# Antibody Fv substitutions against a Bacteroides faecis BRCT domain

A lone tryptophan marks the binding site on this target, the BRCT domain-containing protein from Bacteroides faecis. Around it lie lysine-rich loops and hydrophobic side chains on strands and helices.

Target sequence: MLEGKCKGWSICMSGFRDSNLEEVITSEGGKIVSGVSKKTTHLVVKDKSANSSKISKAKLLGIPILSIEEFYGILNN

Starting Fv: VH: EVQLLESGGGLVQPGGSLRLSCAASGFTLSSYTMSWVRQAPGKGLEWVSTIDSIGIFIYDAESVKGRFTISRDNSKNTLYLQMNSLRAEDTAVYYCAKDDWGGPGGENKRLFDPWGQGTLVTVSS VL: QSALTQPRSVSGSPGQSVTISCTGTRSILSDEIDVSWYQQHPGKAPKVIIYDDSKRPSGVPDRFSGSKSGNTASLTISGLQAEDEADYYCSALYAGEWLFGGGTKVTVL

Predicted structure:
């Protein structure tokens, strides 16, 4: 039984659009979500230092916040 | 079946060091967020430290920050807690616990399941 | 001393219901902050009995129920049985830190 690398992940993206990344995430078993909620597993951002409501909510909920480079690094091992 | 087994506890003098181990079986430890939780004799549960599934994010309780370091060795499927500058108030049973957050088989529940059986650390002169 | 306050003890007779409260300091337990509950028998590791405020893991009897309203979560044990005598802890992840309540001893009379 094959399990995708992103299985169990619900990924919110902020400050950028990347349809190819979204396709990789879904093909690896993950979900794309439009906002940060208690069920979001990762927030991927263009700029971790940005002052945004999504970053603030992720910090409150204890959700990991990653740069695009960090997230690609995880995908590539 | 999924199991966690702590080891490495013992008697140590104040200012000393210990490294605790938590051997995982039945699942791939590096796929999950893992935590240490302690319980002083006759007292309640106190969270100690958490390492996330991707290994980038580590969260420590203020009471142990700078003294304890959580880590993992993926090749041994083992979680560690390096405890330095031990104090009497660190005396407790130390549990490791698995969080089903962000893992490949989980429903992203925010809960500790399972727990190990614990290992006792006694810090005494 | 915990940011989550529980009564020290509650008691009930077999077959009755008991309810354990868990109240956050300030507004810690918002709608977005999930509460979990753990049962611990003497000398044993804790075991999760409620997560996501009100959900039961597989194998937990339906006489255990959880709820949250405002800044207070509640665990109710209906049909109280002798094996329910244990310590119970609420827990929540808030701002990157796991919080535990101080624990409540349930006594079956």
């Amino acid at each position: 039984m094959l399990e995708g690398k992103c299985k169990g992940w619900s990924i919110c993206m902020s400050g950028f659009r990347d349809s190819n990344l979204e396709e990789v995430i879904t093909s690896e078993g993950g979900k794309i979500v439009s906002g940060v909620s208690k069920k979001t597993t990762h927030l991927v951002v263009k700029d971790k230092s940005a002052n945004s409501s999504k970053i603030s909510k992720a910090k409150l909920l204890g959700i990991p916040i990653l740069s695009i480079e960090e997230f690609y690094g995880i995908l590539n091992n | 079946e999924v199991q966690l087994l702590e080891s490495g506890g013992g008697l140590v003098q104040p200012g000393g060091s210990l490294r605790l181990s938590c051997a995982a079986s039945g699942f791939t430890l590096s796929s999950y967020t893992m935590s240490w939780v302690r319980q002083a004799p006759g007292k309640g549960l106190e969270w100690v430290s958490t390492i996330d599934s991707i290994g980038i994010f580590i969260y420590d309780a203020e009471s142990v920050k700078g003294r304890f370091t959580i880590s993992r060795d993926n090749s041994k499927n083992t979680l560690y807690l390096q405890m330095n500058s031990l104090r009497a108030e660190d005396t407790a049973v130390y549990y490791c616990a698995k969080d089903d957050w962000g893992g490949p088989g989980g429903e992203n529940k925010r809960l500790f399941d399972p727990w190990g059986q614990g290992t006792l650390v006694t810090v005494s002169s | 001393q915990s940011a989550l306050t529980q009564p020290r003890s509650v008691s009930g007779s077999p077959g009755q219901s008991v309810t354990i409260s868990c109240t956050g300091t300030r507004s810690i337990l918002s709608d977005e902050i999930d509460v979990s509950w753990y049962q611990q028998h003497p000398g044993k590791a804790p075991k999760v009995i409620i997560y996501d405020d009100s959900k039961r893991p597989s194998g937990v009897p339906d006489r255990f129920s959880g709820s949250k309203s405002g800044n207070t979560a509640s665990l109710t044990i209906s049909g109280l049985q002798a094996e329910d005598e244990a310590d119970y802890y609420c827990s929540a992840l808030y701002a990157g830190e796991w919080l535990f309540g101080g624990g409540t001893k349930v006594t079956v009379l």

All structures here are models, and every binding effect is a prediction drawn from them. H: and L: mark the binder's heavy and light chains, and target residues have no prefix. Numbering is sequential along each chain. The parent is the best design so far.

At the start, CDR-H3 lies across the target's K7–W9 and K38–T41 loops, while CDR-H2 meets W9, P64, L66 and I74. Light-chain acids pair with K38, K39 and K57, and CDR-L3 touches L60.

## Trial 1: H:G102->M/H:G106->T

Carrying H:G102->M/H:G106->T in CDR-H3, the binder is predicted to bind less well than the parent. Methionine reaches T41 and P64 but loses glycine's backbone hydrogen bond to W9, while H:T106 makes no lasting contact. Neighboring H:W101 shifts from K39–T41 toward P64. This rearrangement may be the cost, though neither substitution is isolated.

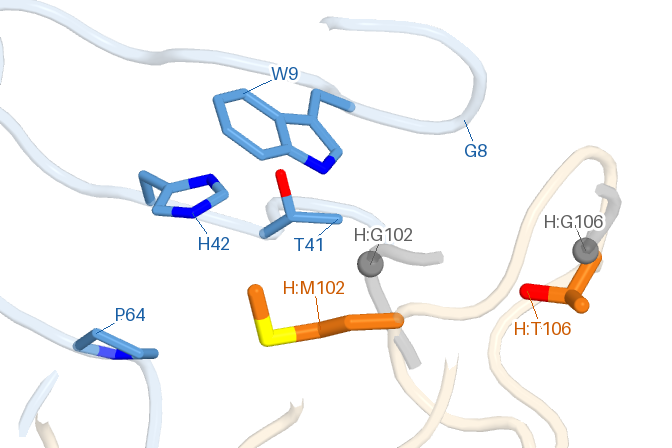
H:G102->M/H:G106->T near G8, W9, T41, H42 and P64, with old side chains gray, new ones orange and target residues blue. These views use one predicted model apiece and draw its polar contacts as dashes; the discussion ignores those that don't recur across predictions.

## Trial 2: H:D52->Y/H:P104->E

As a result of H:D52->Y/H:P104->E, predicted affinity is neither gained nor lost. In CDR-H2, tyrosine rests against P64, which aspartate only grazed, and hydrogen-bonds to the G62 backbone. In CDR-H3, glutamate largely gives up proline's contact with K7. The effects may cancel, and the parent stays.

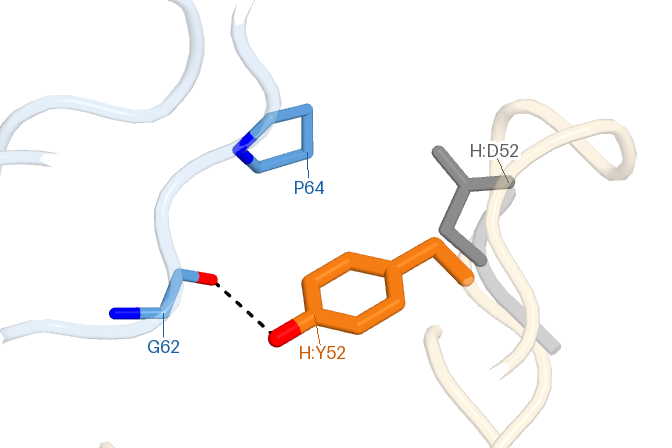
H:D52->Y beside G62 and P64.

## Trial 3: H:N108->R/L:D34->E

If H:N108->R/L:D34->E is introduced, binding is expected to weaken sharply. Arginine in CDR-H3 keeps asparagine's T41 contact and hydrogen bond to the G8 backbone, and glutamate in CDR-L1 keeps the K38 salt bridge. L:E32 loses its packing against K57, but the contacts hardly explain so large a drop.

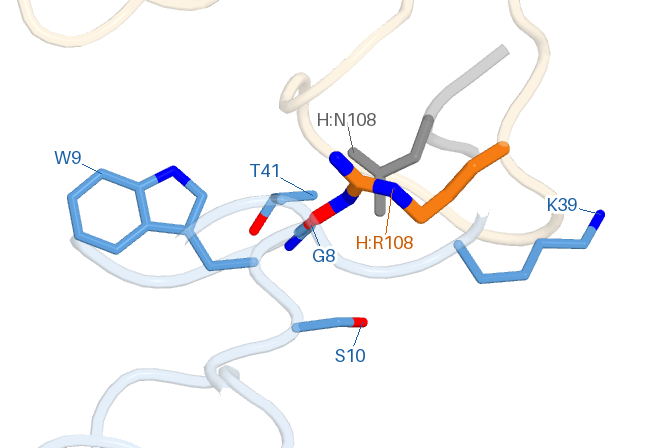
H:N108->R among G8, W9, S10, K39 and T41.

## Trial 4: L:A95->Y

With L:A95->Y in CDR-L3, the binder improves on the parent in predicted binding. Alanine offered a backbone-to-backbone hydrogen bond with L60. Tyrosine keeps it and also lies against K59 and L60, while L:I33 gains contact with L60. The ring probably suits this helix because it can cover both the leucine and the lysine's hydrocarbon stem. This design becomes the parent.

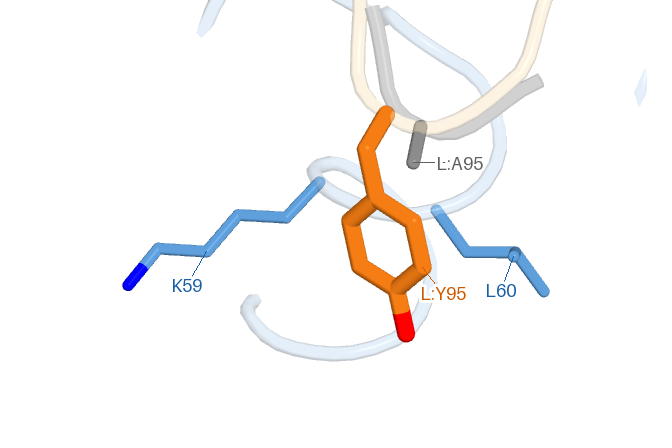
L:A95->Y against K59 and L60.

## Trial 5: H:G106->S/H:N108->E

As a result of H:G106->S/H:N108->E, predicted affinity is lost. Both CDR-H3 positions touch the target only lightly in the parent. Glutamate adds a salt bridge with K31 and contact with K39, while serine finds no steady partner. Both trials that replace H:G106 fare worse, so the loop may need glycine's flexibility there, although each includes another substitution.

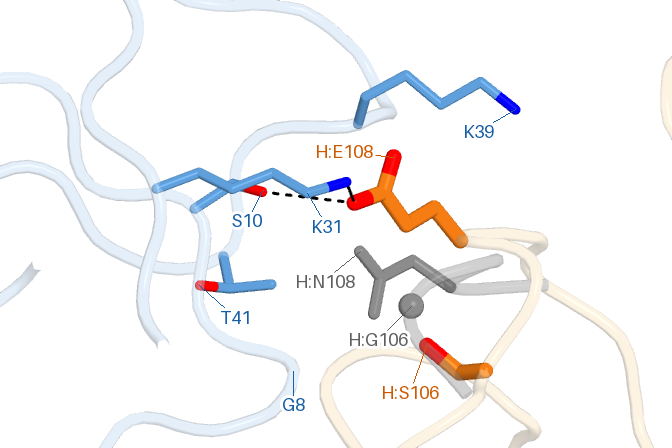
H:G106->S/H:N108->E near G8, S10, K31, K39 and T41.

## Trial 6: H:I54->P

If H:I54->P is introduced into CDR-H2, modeled binding stays about the same. Isoleucine touches W9 and I74, and proline keeps only I74, while H:N108 regains its hydrogen bond to G8. The W9 contact from this position appears dispensable. The parent is retained.

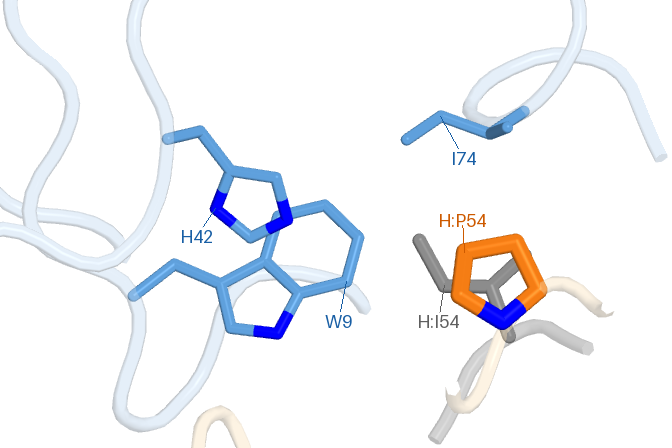
H:I54->P with W9, H42 and I74.

## Trial 7: H:F57->D

Carrying H:F57->D in CDR-H2, the binder is predicted to be greatly impaired. Phenylalanine covers P64 and the strand residue L66, whereas aspartate merely brushes K48 and I65. Other binder contacts with W9, I74 and K7 also disappear. A small charged group is probably a poor replacement for a ring on this hydrophobic patch.

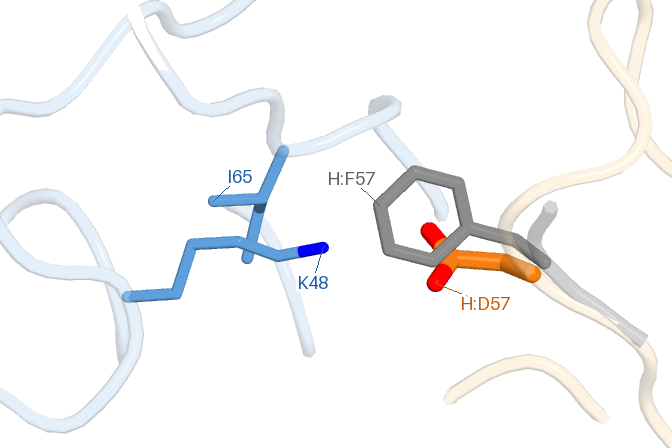
H:F57->D near K48 and I65, with the old binder laid onto the new pose.

## Trial 8: H:R110->H

As a result of H:R110->H in CDR-H3, computed affinity falls. Arginine skims L61 and G62, and histidine skims K38 instead. Such faint contacts do not explain the loss, and arginine may instead help shape the loop.

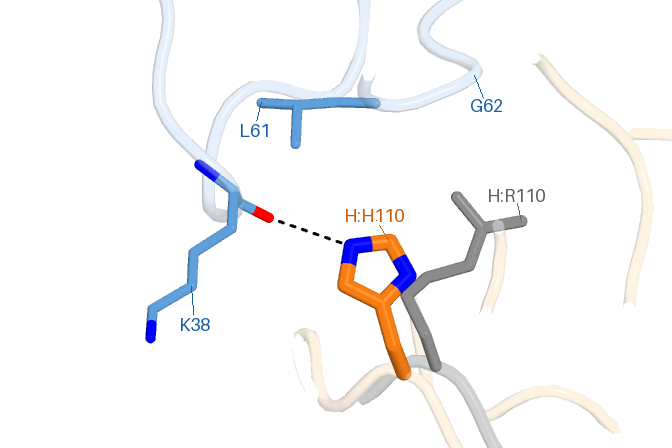
H:R110->H near K38, L61 and G62.

## Trial 9: H:I54->R/H:P104->L

If H:I54->R/H:P104->L is introduced, binding is expected to change little. Arginine keeps the W9 contact and trades packing against I74 for a hydrogen bond to its backbone. Leucine touches K7, as proline did, and adds G8. Both positions seem tolerant, and the parent stays.

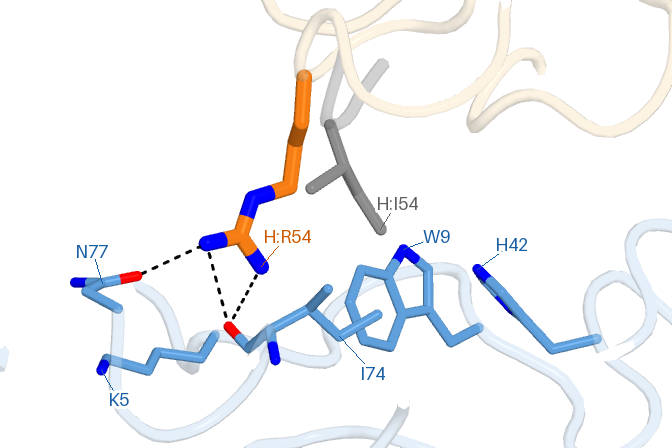
H:I54->R among K5, W9, H42, I74 and N77.

## Trial 10: H:N108->H

With H:N108->H, the binder roughly matches the parent in predicted binding. Histidine turns asparagine's light touches into a hydrogen bond to the G8 backbone and firmer contact with K39 and T41. These may only repay the cost of displacing water from polar loops. The substitution is not kept.

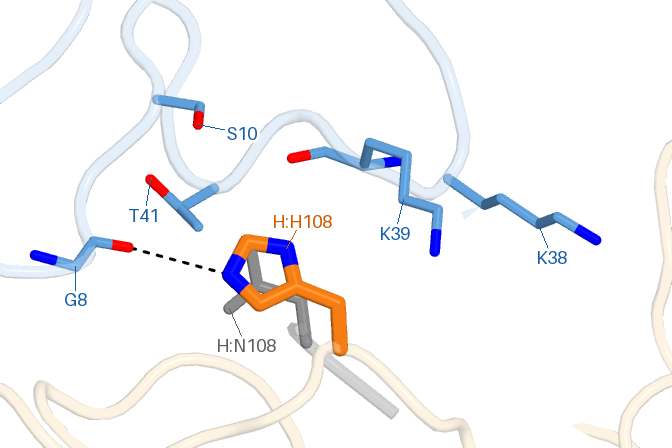
H:N108->H among G8, S10, K38, K39 and T41.

## Trial 11: L:P57->A/L:Y95->E

As a result of L:P57->A/L:Y95->E, modeled affinity declines. L:57 in CDR-L2 has no stable target contact as either residue. Glutamate at L:95 preserves the hydrogen bond and packing with L60, but loses K59 and forms no salt bridge to it. Removal of the ring is the likelier cause, though it is not isolated here.

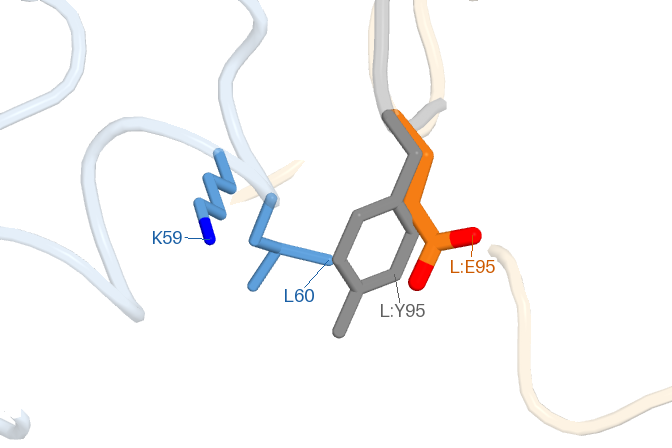
L:Y95->E beside K59 and L60.

## Trial 12: L:Y95->V

If L:Y95->V is introduced, binding is predicted to become much weaker. Valine also retains both interactions with L60 while losing K59. Hydrophobicity alone is therefore not enough: of the residues tried here, only tyrosine spans K59 and L60, which probably underlies its advantage.

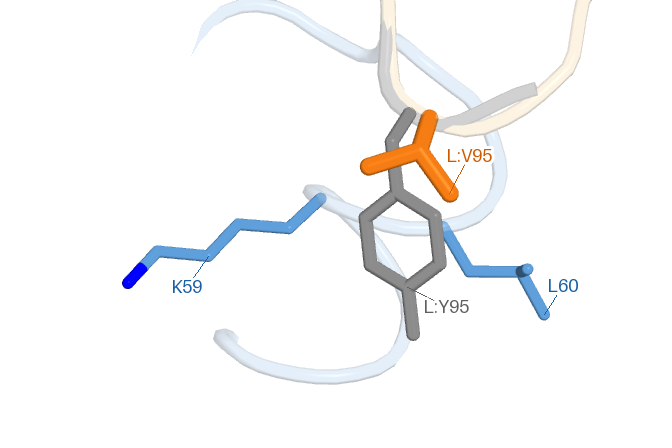
L:Y95->V beside K59 and L60.

## Trial 13: H:W101->F/H:G102->P

Carrying H:W101->F/H:G102->P in CDR-H3, the binder gains in predicted binding. The parent's tryptophan touches T40, T41 and I63, whereas phenylalanine settles against T41 and P64. Proline rests on W9 and T41, which glycine only grazed, and H:N108 gains a hydrogen bond to the K39 backbone. A smaller ring beside a rigid residue may seat the loop better, but the credit belongs to the pair. This design becomes the parent.

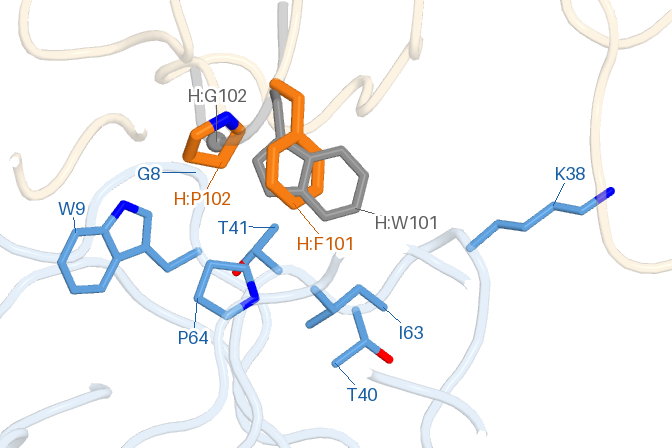
H:W101->F/H:G102->P among G8, W9, K38, T40, T41, I63 and P64.

## Trial 14: H:D100->R/H:P102->L

As a result of H:D100->R/H:P102->L in CDR-H3, predicted affinity drops. H:100 makes no steady target contact before or after. Leucine keeps T41 but loses W9, and H:F101 leaves T41 and P64. New hydrogen bonds from H:R110 to the K38 and L61 backbones apparently do not compensate.

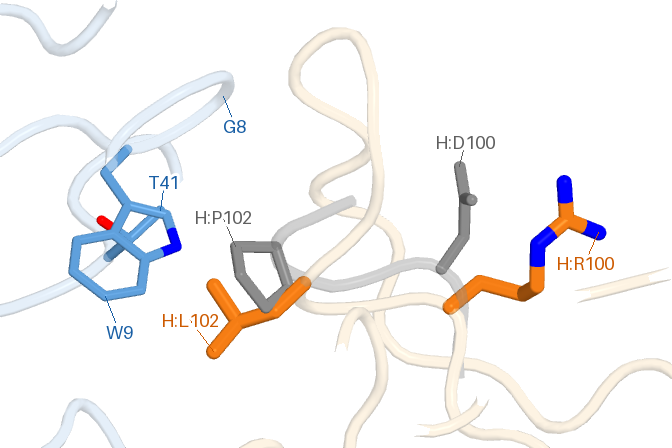
H:D100->R/H:P102->L with G8, W9 and T41.

## Trial 15: H:D100->R

If H:D100->R is introduced alone, binding is expected to weaken. Arginine again has no lasting target contact, yet H:F101 moves from P64 to I63 and H:P102 loses W9. Aspartate may support the loop's shape, or its charge may better suit this lysine-rich face. Trial 14's loss therefore cannot be assigned to leucine.

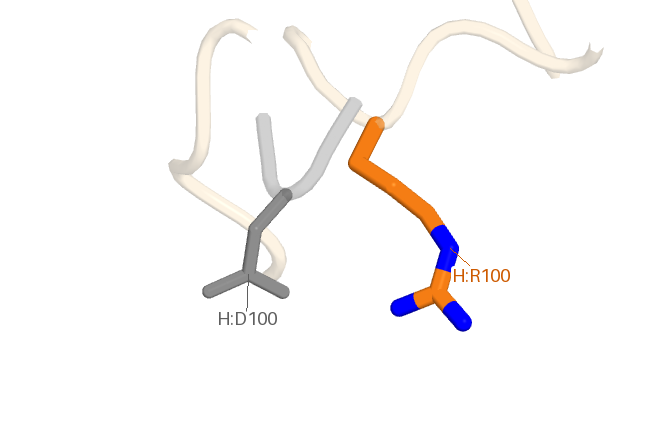
H:D100->R, with no target residue close enough to be drawn.

## Trial 16: H:I54->V

With H:I54->V, the binder is about level with the parent in predicted binding. Valine keeps isoleucine's I74 contact, and H:I56 regains contact with I74. As with proline and arginine, the side chain here seems to matter little. The parent stays.

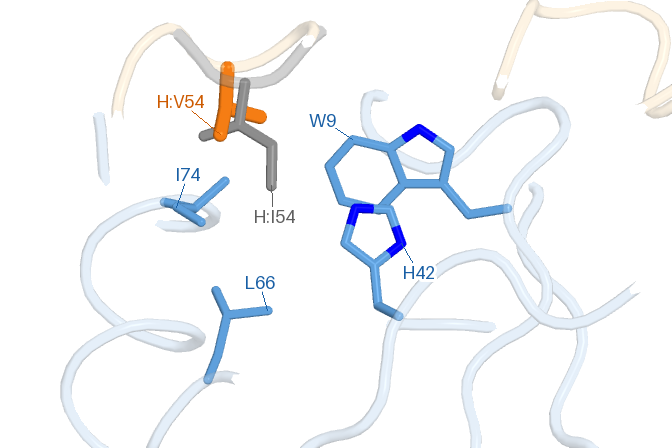
H:I54->V among W9, H42, L66 and I74.

## The best design

The best design comes from trial 13 and carries H:W101->F/H:G102->P/L:A95->Y. It is predicted to bind far better than the starting Fv, and its interface is modeled with confidence.

Final Fv: VH: EVQLLESGGGLVQPGGSLRLSCAASGFTLSSYTMSWVRQAPGKGLEWVSTIDSIGIFIYDAESVKGRFTISRDNSKNTLYLQMNSLRAEDTAVYYCAKDDFPGPGGENKRLFDPWGQGTLVTVSS VL: QSALTQPRSVSGSPGQSVTISCTGTRSILSDEIDVSWYQQHPGKAPKVIIYDDSKRPSGVPDRFSGSKSGNTASLTISGLQAEDEADYYCSALYYGEWLFGGGTKVTVL

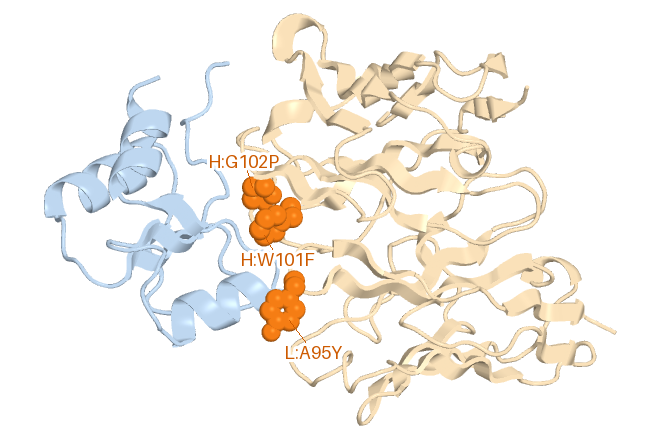
The final complex, with the target pale blue, the binder pale orange and side chains that differ from the start as orange spheres.

## What this target wants

The predictions favor rings over the target's hydrophobic surfaces. H:F57 covers P64, I65 and L66. L:Y95 spans K59 and L60 while hydrogen-bonding through its backbone, with L:I33 and L:Y94 also meeting L60. In CDR-H3, the favored H:F101/H:P102 pair covers W9, T41 and P64. The acids L:E32 and L:D34 retain salt bridges to K57 and K38, although neither is tested alone.

H:54 tolerates varied side chains, H:104 appears permissive in paired trials, and H:108 accepts asparagine or histidine.

The models disfavor aspartate at H:57, valine and probably glutamate at L:95, arginine at H:100 and histidine at H:110. Paired trials also caution against replacing H:G106, placing a charge at H:108 or lengthening L:D34. Residues with little target contact can still matter, and added hydrogen bonds or salt bridges do not reliably raise predicted affinity.